# Tuning a nanobody against a YgiT-type zinc finger protein

The starting design is a 122-residue nanobody that sits along the C-terminal helical stretch of a YgiT-type zinc finger protein from Aggregatilinea. Every structure and binding effect described here comes from computational prediction, not laboratory measurement.

Target, possibly one domain of the protein: MATCTVCGGKMKSAREDVVRVIEGQPVRVLDLSVNKCTVCGAITLKRWFSLKEIDAMLQDRLKHTQFDAITWEQLISEYALPAMMIM

Starting nanobody: QVQLQESGGGSVQPGGSLTLSCAASGYTSSRHPFGWFRQAPGKENEGVAAISSSASYTTYADSVKGRFTISRDNAKDTVYLRMNSLKPEDTAIYYCASVRYDPATGEFVFYWGQGTQVTVSS

Backbone model:
């Protein structure tokens, strides 16, 4: 059972929209799957990804397709394994 | 019913080359990323190479970088690992893997092949 590293509260799965800036371009990642503290609201990413990996996926995709928003489901469906292997 | 089937394994001398293939069935492979993993005796499973659904983004383990190349042919639902300059430490069972994202749980579901043996020895 996950506990919040900020306040010790219980963590629950949640969906959040997150804005990333990629080479000066704002891009919205919609419905990003996160863990959110039920007490203090702190957000952590799921165990496979940091913002660095998300930015790398967005950067690569923008080289081939123009967009200003993408759902997490679509982005991760395209990139999950190579992004996981950056570790 | 996703199924992954590896082929192309075998024995080769150090410095040799092999190409592994992974045939996918049971879903549209062009929408999913693929990867190669390996497990040597007495060692943990490790990632070797992975490729995005469009093939635009690839990653490699440091130990194989410059020697191995992952590629895909989406028309044939097949992923390849070309292995050059093979070393005895590359000896392992090689597994093809794919993953799909489950939006209901926010978790990943991994699909694995049965594995193909690669042996590099003199």
């Amino acid at each position: 059972m996950a506990t919040c590293t900020v306040c010790g509260g219980k963590m629950k799965s949640a969906r959040e929209d997150v804005v990333r800036v990629i080479e000066g371009q704002p891009v919205r990642v919609l419905d990003l799957s996160v863990n959110k503290c039920t007490v203090c609201g702190a957000i952590t990413l799921k165990r496979w990804f940091s913002l660095k990996e998300i930015d790398a996926m967005l950067q690569d995709r923008l080289k081939h397709t123009q967009f200003d928003a993408i759902t997490w489901e679509q982005l991760i469906s395209e990139y999950a394994l190579p992004a996981m292997m950056i570790m | 019913q996703v199924q992954l089937q590896e082929s192309g394994g075998g024995s080769v001398q150090p410095g040799g080359s092999l190409t592994l293939s992974c045939a996918a069935s049971g879903y549209t492979s062009s929408r999913h990323p693929f990867g190669w993993f390996r497990q040597a005796p007495g060692k943990e499973n490790e990632g070797v190479a992975a490729i995005s659904s469009s093939a635009s983004y690839t990653t490699y383990a440091d130990s194989v970088k410059g020697r191995f190349t992952i590629s895909r042919d989406n028309a044939k639902d097949t992923v390849y690992l070309r292995m050059n300059s093979l070393k005895p430490e590359d000896t392992a069972i090689y597994y093809c893997a794919s993953v799909r994202y489950d939006p209901a749980t926010g978790e990943f579901v991994f699909y694995w092949g049965q594995g193909t043996q690669v042996t590099v020895s003199s």

Residues are numbered sequentially along each chain, not by an antibody scheme. The nanobody's P33, F37, A50, V99 and F110 surround target L81. In CDR2, S53 pairs backbone to backbone with target E78, S56 hydrogen-bonds to target D60, and Y57 and T59 meet target P82. In CDR3, Y101 and F108 cover hydrophobic surface around target I76, while P103's backbone hydrogen-bonds to target R15.

Each mutant is built from and compared with the template, the best design so far. All substitutions are in the nanobody.

## 1. F34M/V99L/V109I

The modelled interaction gets weaker. V99 in CDR3 rests on target L81, whereas F34 only grazes it and V109 has no steady partner. The mutant cannot be placed confidently, so contacts do not reveal which substitution is responsible. The starting design remains the template.

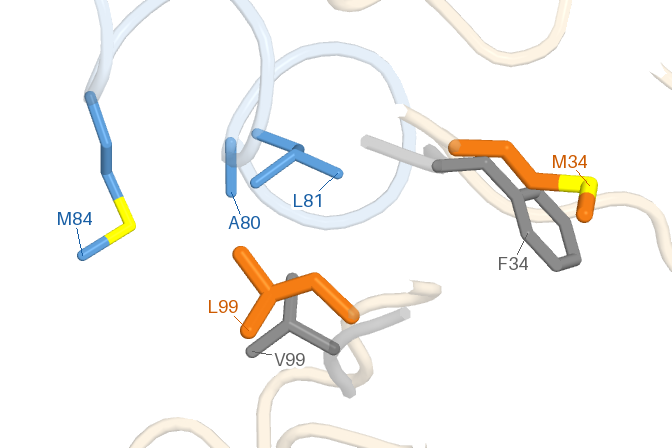
V99L and F34M near target A80, L81 and M84, with old side chains gray, new ones orange and target residues blue. Throughout, dashed lines are the polar contacts of just the one model drawn; the text follows the consensus of the predictions, so the two can differ.

## 2. G106D

This substitution is predicted to strengthen binding. Glycine in CDR3 only brushes the target's strand residues R15 and S33, but aspartate hydrogen-bonds to that serine. A negative charge probably also suits the nearby arginine. Although the nanobody's P33 loses touch with target A80, this mutant becomes the template.

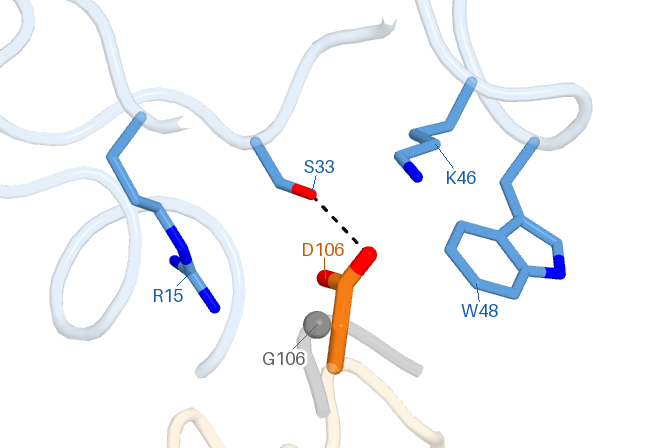
G106D with target R15, S33, K46 and W48.

## 3. A50I/T59Y/V99L

By the model, this mutant is far less likely to bind, and it is dropped. In the template, A50 and V99 touch target L81, and T59 hydrogen-bonds to the backbone of target P82. Enlarging all three may crowd the helix, though no reliable pose emerges to confirm it.

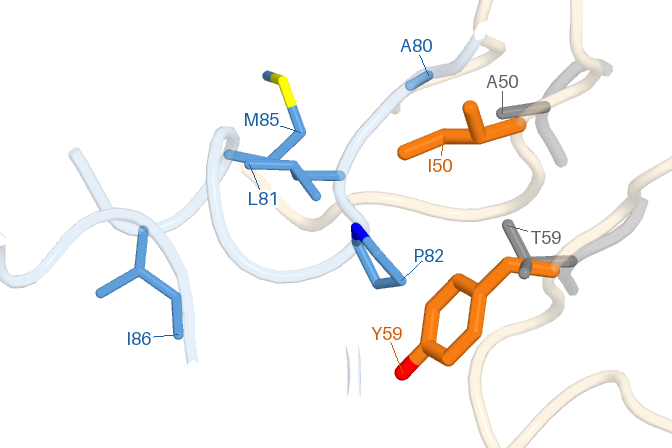
A50I and T59Y beside target L81, P82, M85 and I86.

## 4. T59Y/F110L

Predicted binding weakens sharply. The pair replaces the threonine bonded to target P82 and shrinks the CDR3 side chain covering target L81 and M84. With no dependable complex to inspect, the two effects cannot be separated. The template stands.

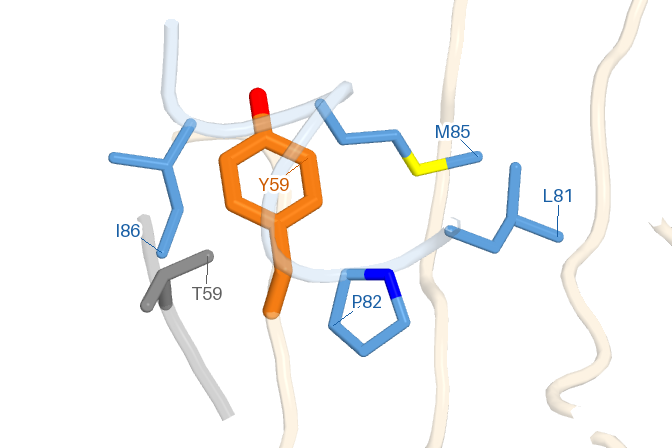
T59Y near target L81, P82, M85 and I86.

## 5. T59Y/V99L

The modelled interaction weakens, so neither substitution is kept. Y59 lies on target M85 and I86 but gives up threonine's backbone hydrogen bond, while L99 reaches target A80 as well as L81. Wider hydrophobic contact does not guarantee a better fit. Mutant 3 differs only by A50I and fares much worse, suggesting little spare room at position 50.

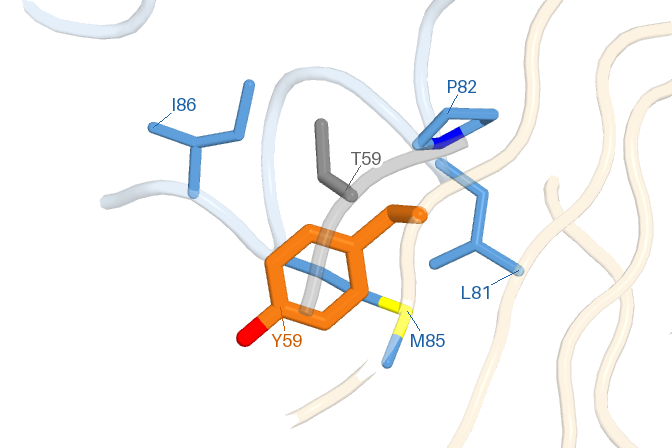
T59Y shown with target P82, M85 and I86.

## 6. D106L

Leucine here makes the design less likely to bind, by the model. The hydrogen bond to target S33 disappears, and the nanobody's Y101 and F110 slip off target W72 and L81, respectively. Since glycine and leucine both trail aspartate, the site appears to reward polar chemistry over bulk. D106 stays.

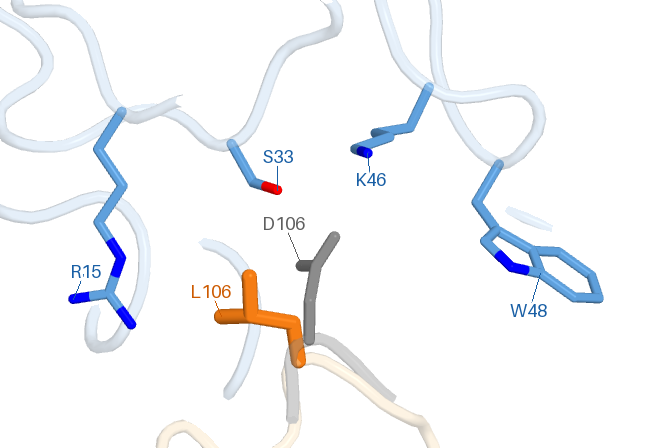
D106L facing target R15 and S33.

## 7. Y57G/Y101I

The modelled interaction gets much weaker, and both tyrosines are retained. Y57 spans target D60, Y79 and P82. Y101 lies against target W72, E73 and I76 and, in this template, hydrogen-bonds to target R15. Losing both rings plausibly removes support from two loops at once, and the mutant finds no convincing position.

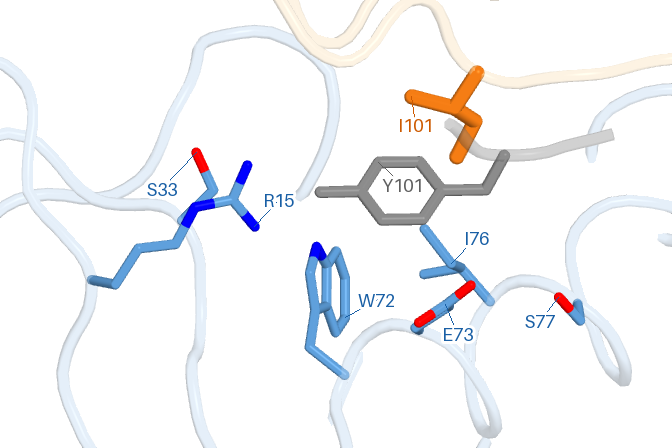
Y101I among target R15, W72, E73 and I76.

## 8. Y57K/D106G

This pair is predicted to weaken binding greatly, leaving the template unchanged. Lysine might seem a good partner for target D60, but it lacks tyrosine's flat face for target Y79 and P82. Glycine also forfeits the bond to target S33. The starting design docks with G106 and this mutant has no trustworthy pose, which casts suspicion on K57.

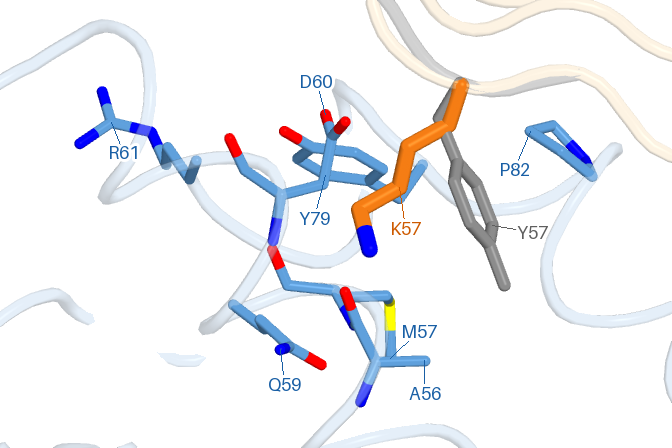
Y57K, laid onto the earlier design's pose, near target D60, Y79 and P82.

## 9. G35Y/S53K

Predicted binding is about the same. Where G35 in CDR1 hardly reaches the target, tyrosine contacts its A80, A83 and I86 and hydrogen-bonds to its L81 backbone. However, the pose shifts, and the nanobody's P33, F37 and A50 all leave L81, so gains and losses seem to cancel. K53 preserves the backbone pairing with target E78. Neither substitution is adopted.

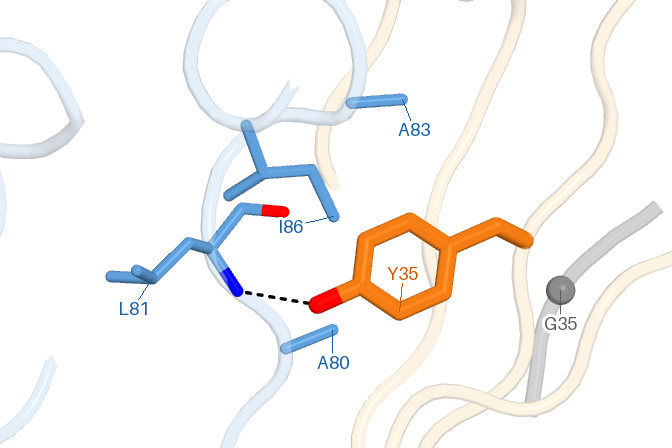
G35Y with target A80, L81, A83 and I86.

## 10. F108L

The modelled interaction is essentially unchanged. Phenylalanine touches target W48, F49, I76, A80 and M84, while leucine keeps only A80. The contacts do not explain why so much packing can go at no clear cost. F108 remains in the template.

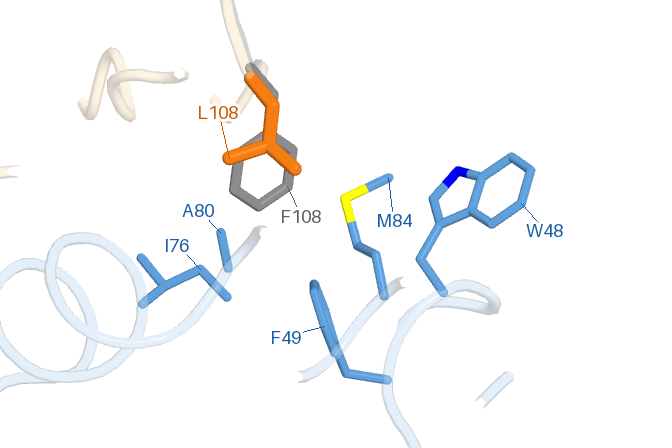
F108L beside target W48, F49, I76, A80 and M84.

## 11. S56V

Valine is predicted to weaken binding and is not kept. It still touches target H64 but has no hydroxyl to bond with target D60, the likely reason for the decline. The nanobody's S52 also leaves target Y79, and a new salt bridge from its E107 to target R47 does not compensate.

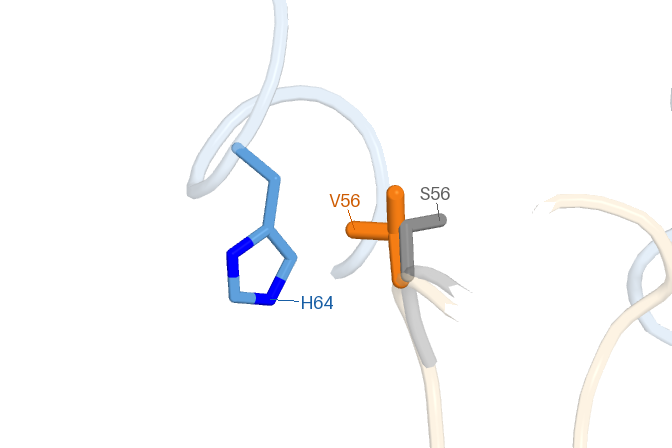
S56V next to target H64, with the old binder laid onto the new pose.

## 12. S52N/T59Y/P103A

The modelled interaction gets stronger, and this mutant becomes the template. Y59 trades threonine's hydrogen bond for a ring spread over target P82, M85 and I86. N52 still touches target Y79, and A103 keeps the backbone bond to target R15. Elsewhere, F37 gains target M85 and V99 gains target A80, while F110 loses target L81.

No single substitution can take the credit. T59Y also appears in three unsuccessful mutants, so its value may depend on its companions.

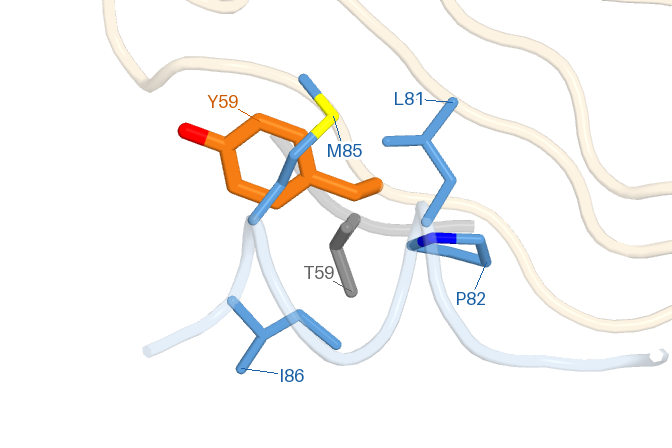
T59Y against target L81, P82, M85 and I86.

## 13. I51V/Y57F

By the model, this mutant is about as likely to bind as the template, which stays. Position 51 only skims target P82 either way. F57 loses target I86 but holds on to target A56, D60, Y79 and P82. Set beside the glycine and lysine mutants, this suggests the ring matters more than its hydroxyl.

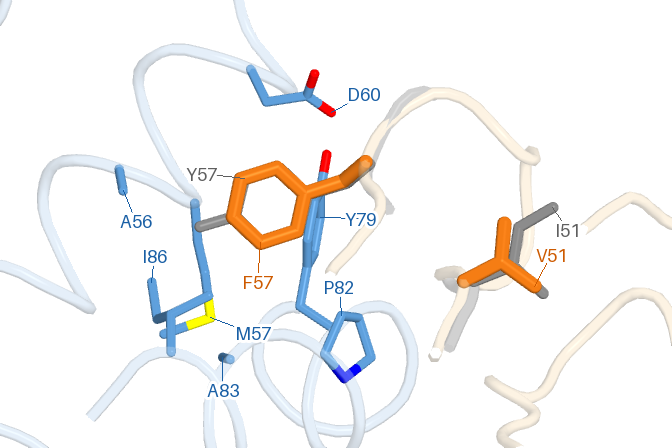
Y57F and I51V near target A56, D60, Y79, P82 and I86.

## 14. P33Y

Predicted binding becomes far weaker. The compact CDR1 proline sits against target L81, and with tyrosine there is no credible docked arrangement. The large ring may not fit beside the helix, or the loop may need proline's rigidity. The nanobody keeps P33.

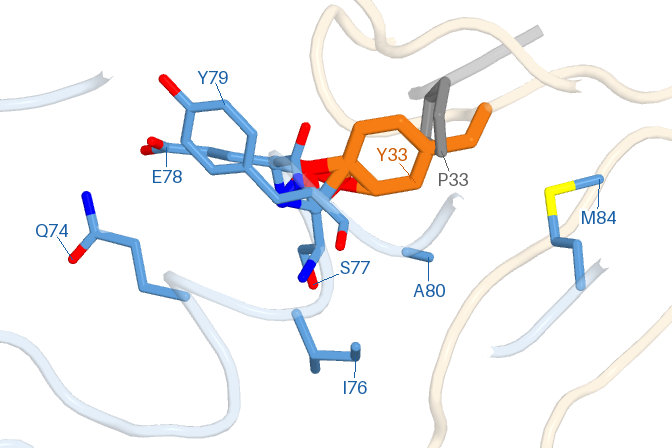
P33Y alongside target S77, E78, Y79 and A80.

## 15. Y101N

This substitution makes binding much less likely, by the model, and is discarded. Asparagine can hydrogen-bond, but is probably too short to cover target W72, E73 and I76 while reaching target R15. The pose becomes uncertain. Unlike mutant 7, this one isolates Y101 as important in its own right.

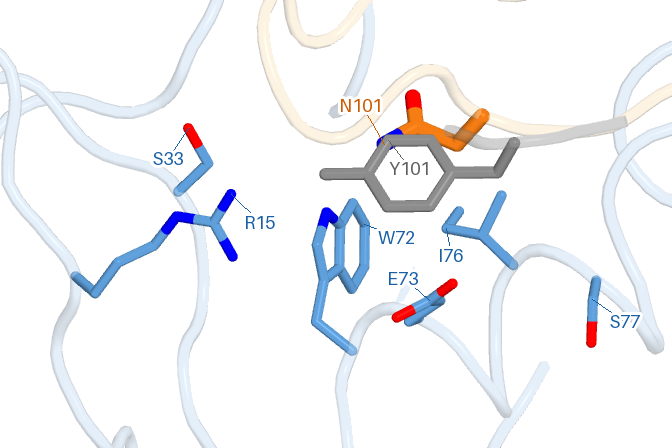
Y101N with target R15, W72, E73 and I76.

## 16. R31K/S53T

The pair is predicted to strengthen binding and is carried forward as the new template. K31 in CDR1 just reaches target S77, where arginine has no steady contact. T53 keeps serine's backbone pairing with target E78, and F110 regains target L81. These modest shifts do not clearly explain the gain or assign it to either substitution.

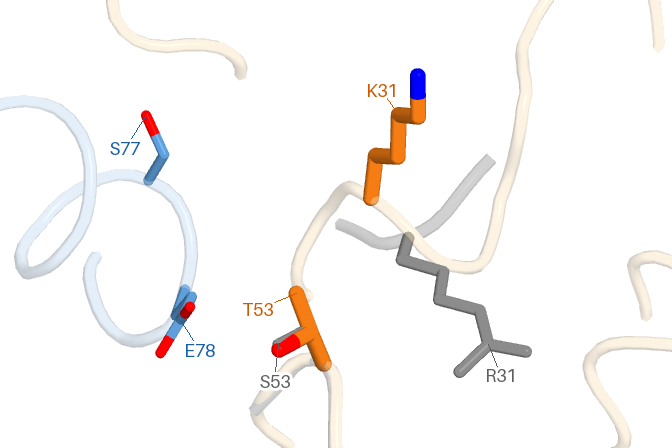
S53T and R31K near target S77 and E78.

## 17. T53N/T58I/A103D

The modelled interaction is much weaker, so the template holds. T53 and A103 make backbone bonds to target E78 and R15, respectively, while T58 is peripheral. Aspartate at 103 could be repelled by target E73, which alanine touches. With three substitutions and no settled pose, that remains a guess.

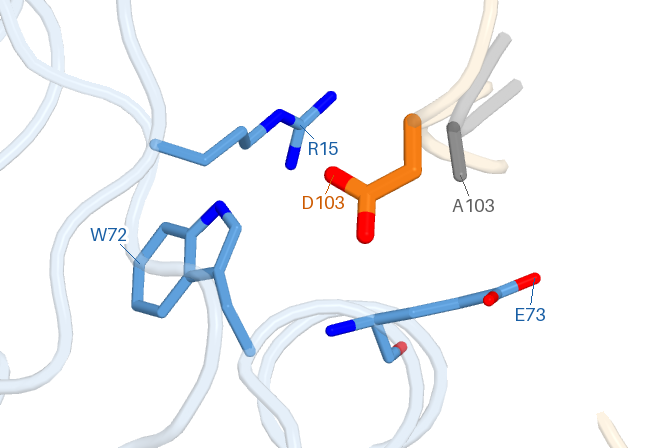
A103D, laid onto the earlier design's pose, by target R15, W72 and E73.

## 18. V99L/F110L

By the model, these two leucines leave the nanobody far less likely to bind. L99 extends to target M84, but L110 nearly lets go of target L81. Further away, Y57 loses target A56 and I86, and Y101 loses its bond to target R15. Repacking around L81 seems to unsettle the wider interface, and the mutant is set aside.

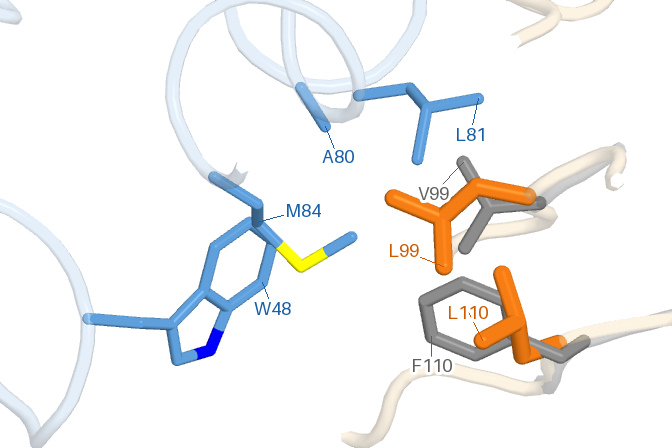
V99L and F110L around target A80, L81 and M84.

## 19. A50K/T53R/V99M

A large weakening of binding is predicted, and the template is retained. Lysine brings bulk and charge to where A50 meets target L81, P82 and M85, a probable mismatch. Methionine lengthens position 99 beside target A80 and L81, and arginine replaces T53 at target E78. No firm pose is available to separate their effects.

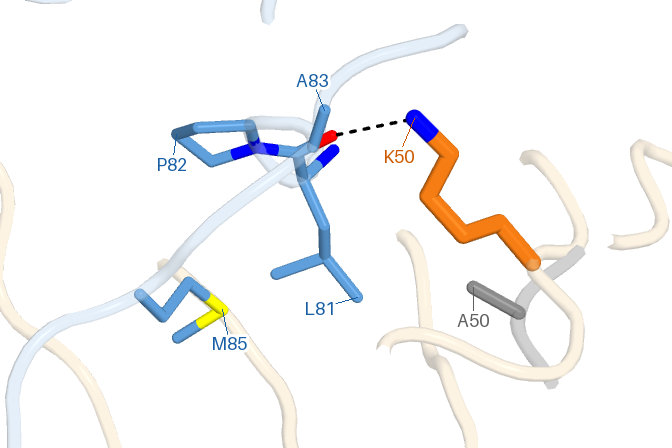
A50K facing target L81, P82, A83 and M85.

## The final design

The best design is mutant 16, which carries R31K, S52N, S53T, T59Y, P103A and G106D. By the model it is far more likely to bind than the start, although its interface is predicted with only moderate confidence. In this complex, D106 forms a salt bridge with target R15 alongside its hydrogen bond to target S33.

Final nanobody: QVQLQESGGGSVQPGGSLTLSCAASGYTSSKHPFGWFRQAPGKENEGVAAINTSASYTYYADSVKGRFTISRDNAKDTVYLRMNSLKPEDTAIYYCASVRYDAATDEFVFYWGQGTQVTVSS

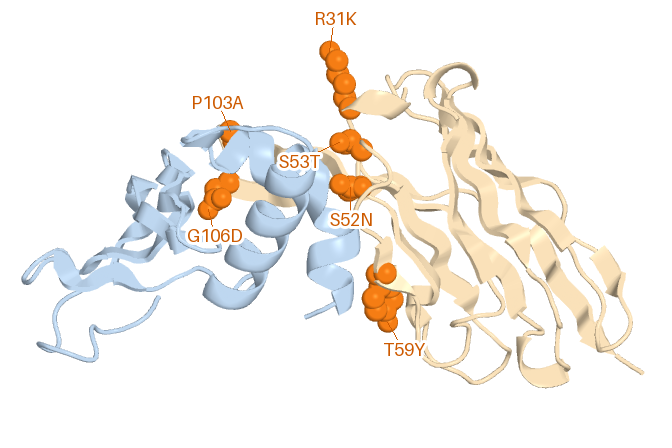
The whole final complex, with the target pale blue, the nanobody pale orange and side chains that differ from the start as orange spheres.

## What this target wants

The predictions favor a close hydrophobic fit around target L81, with compact P33, A50 and V99 flanked by aromatic F37 and F110. They favor tyrosine at 101, over target W72 and I76, and tyrosine or phenylalanine at 57, over target Y79 and P82. Tyrosine also suits position 59 near target M85 and I86, though it succeeds only together with N52 and A103. Position 108 tolerates leucine despite phenylalanine's broad contacts.

Around this core, the model prefers aspartate at 106 for target R15 and S33, and serine's hydroxyl at 56 for target D60. The backbone bonds from positions 53 and 103 persist in every improved design.

The predictions argue against enlarging positions 33, 50 or 99, shrinking F110, removing the rings at 57 or 101, and making 56 or 106 hydrophobic. The evidence is most direct for 33, 56, 101 and 106, each of which is tested alone.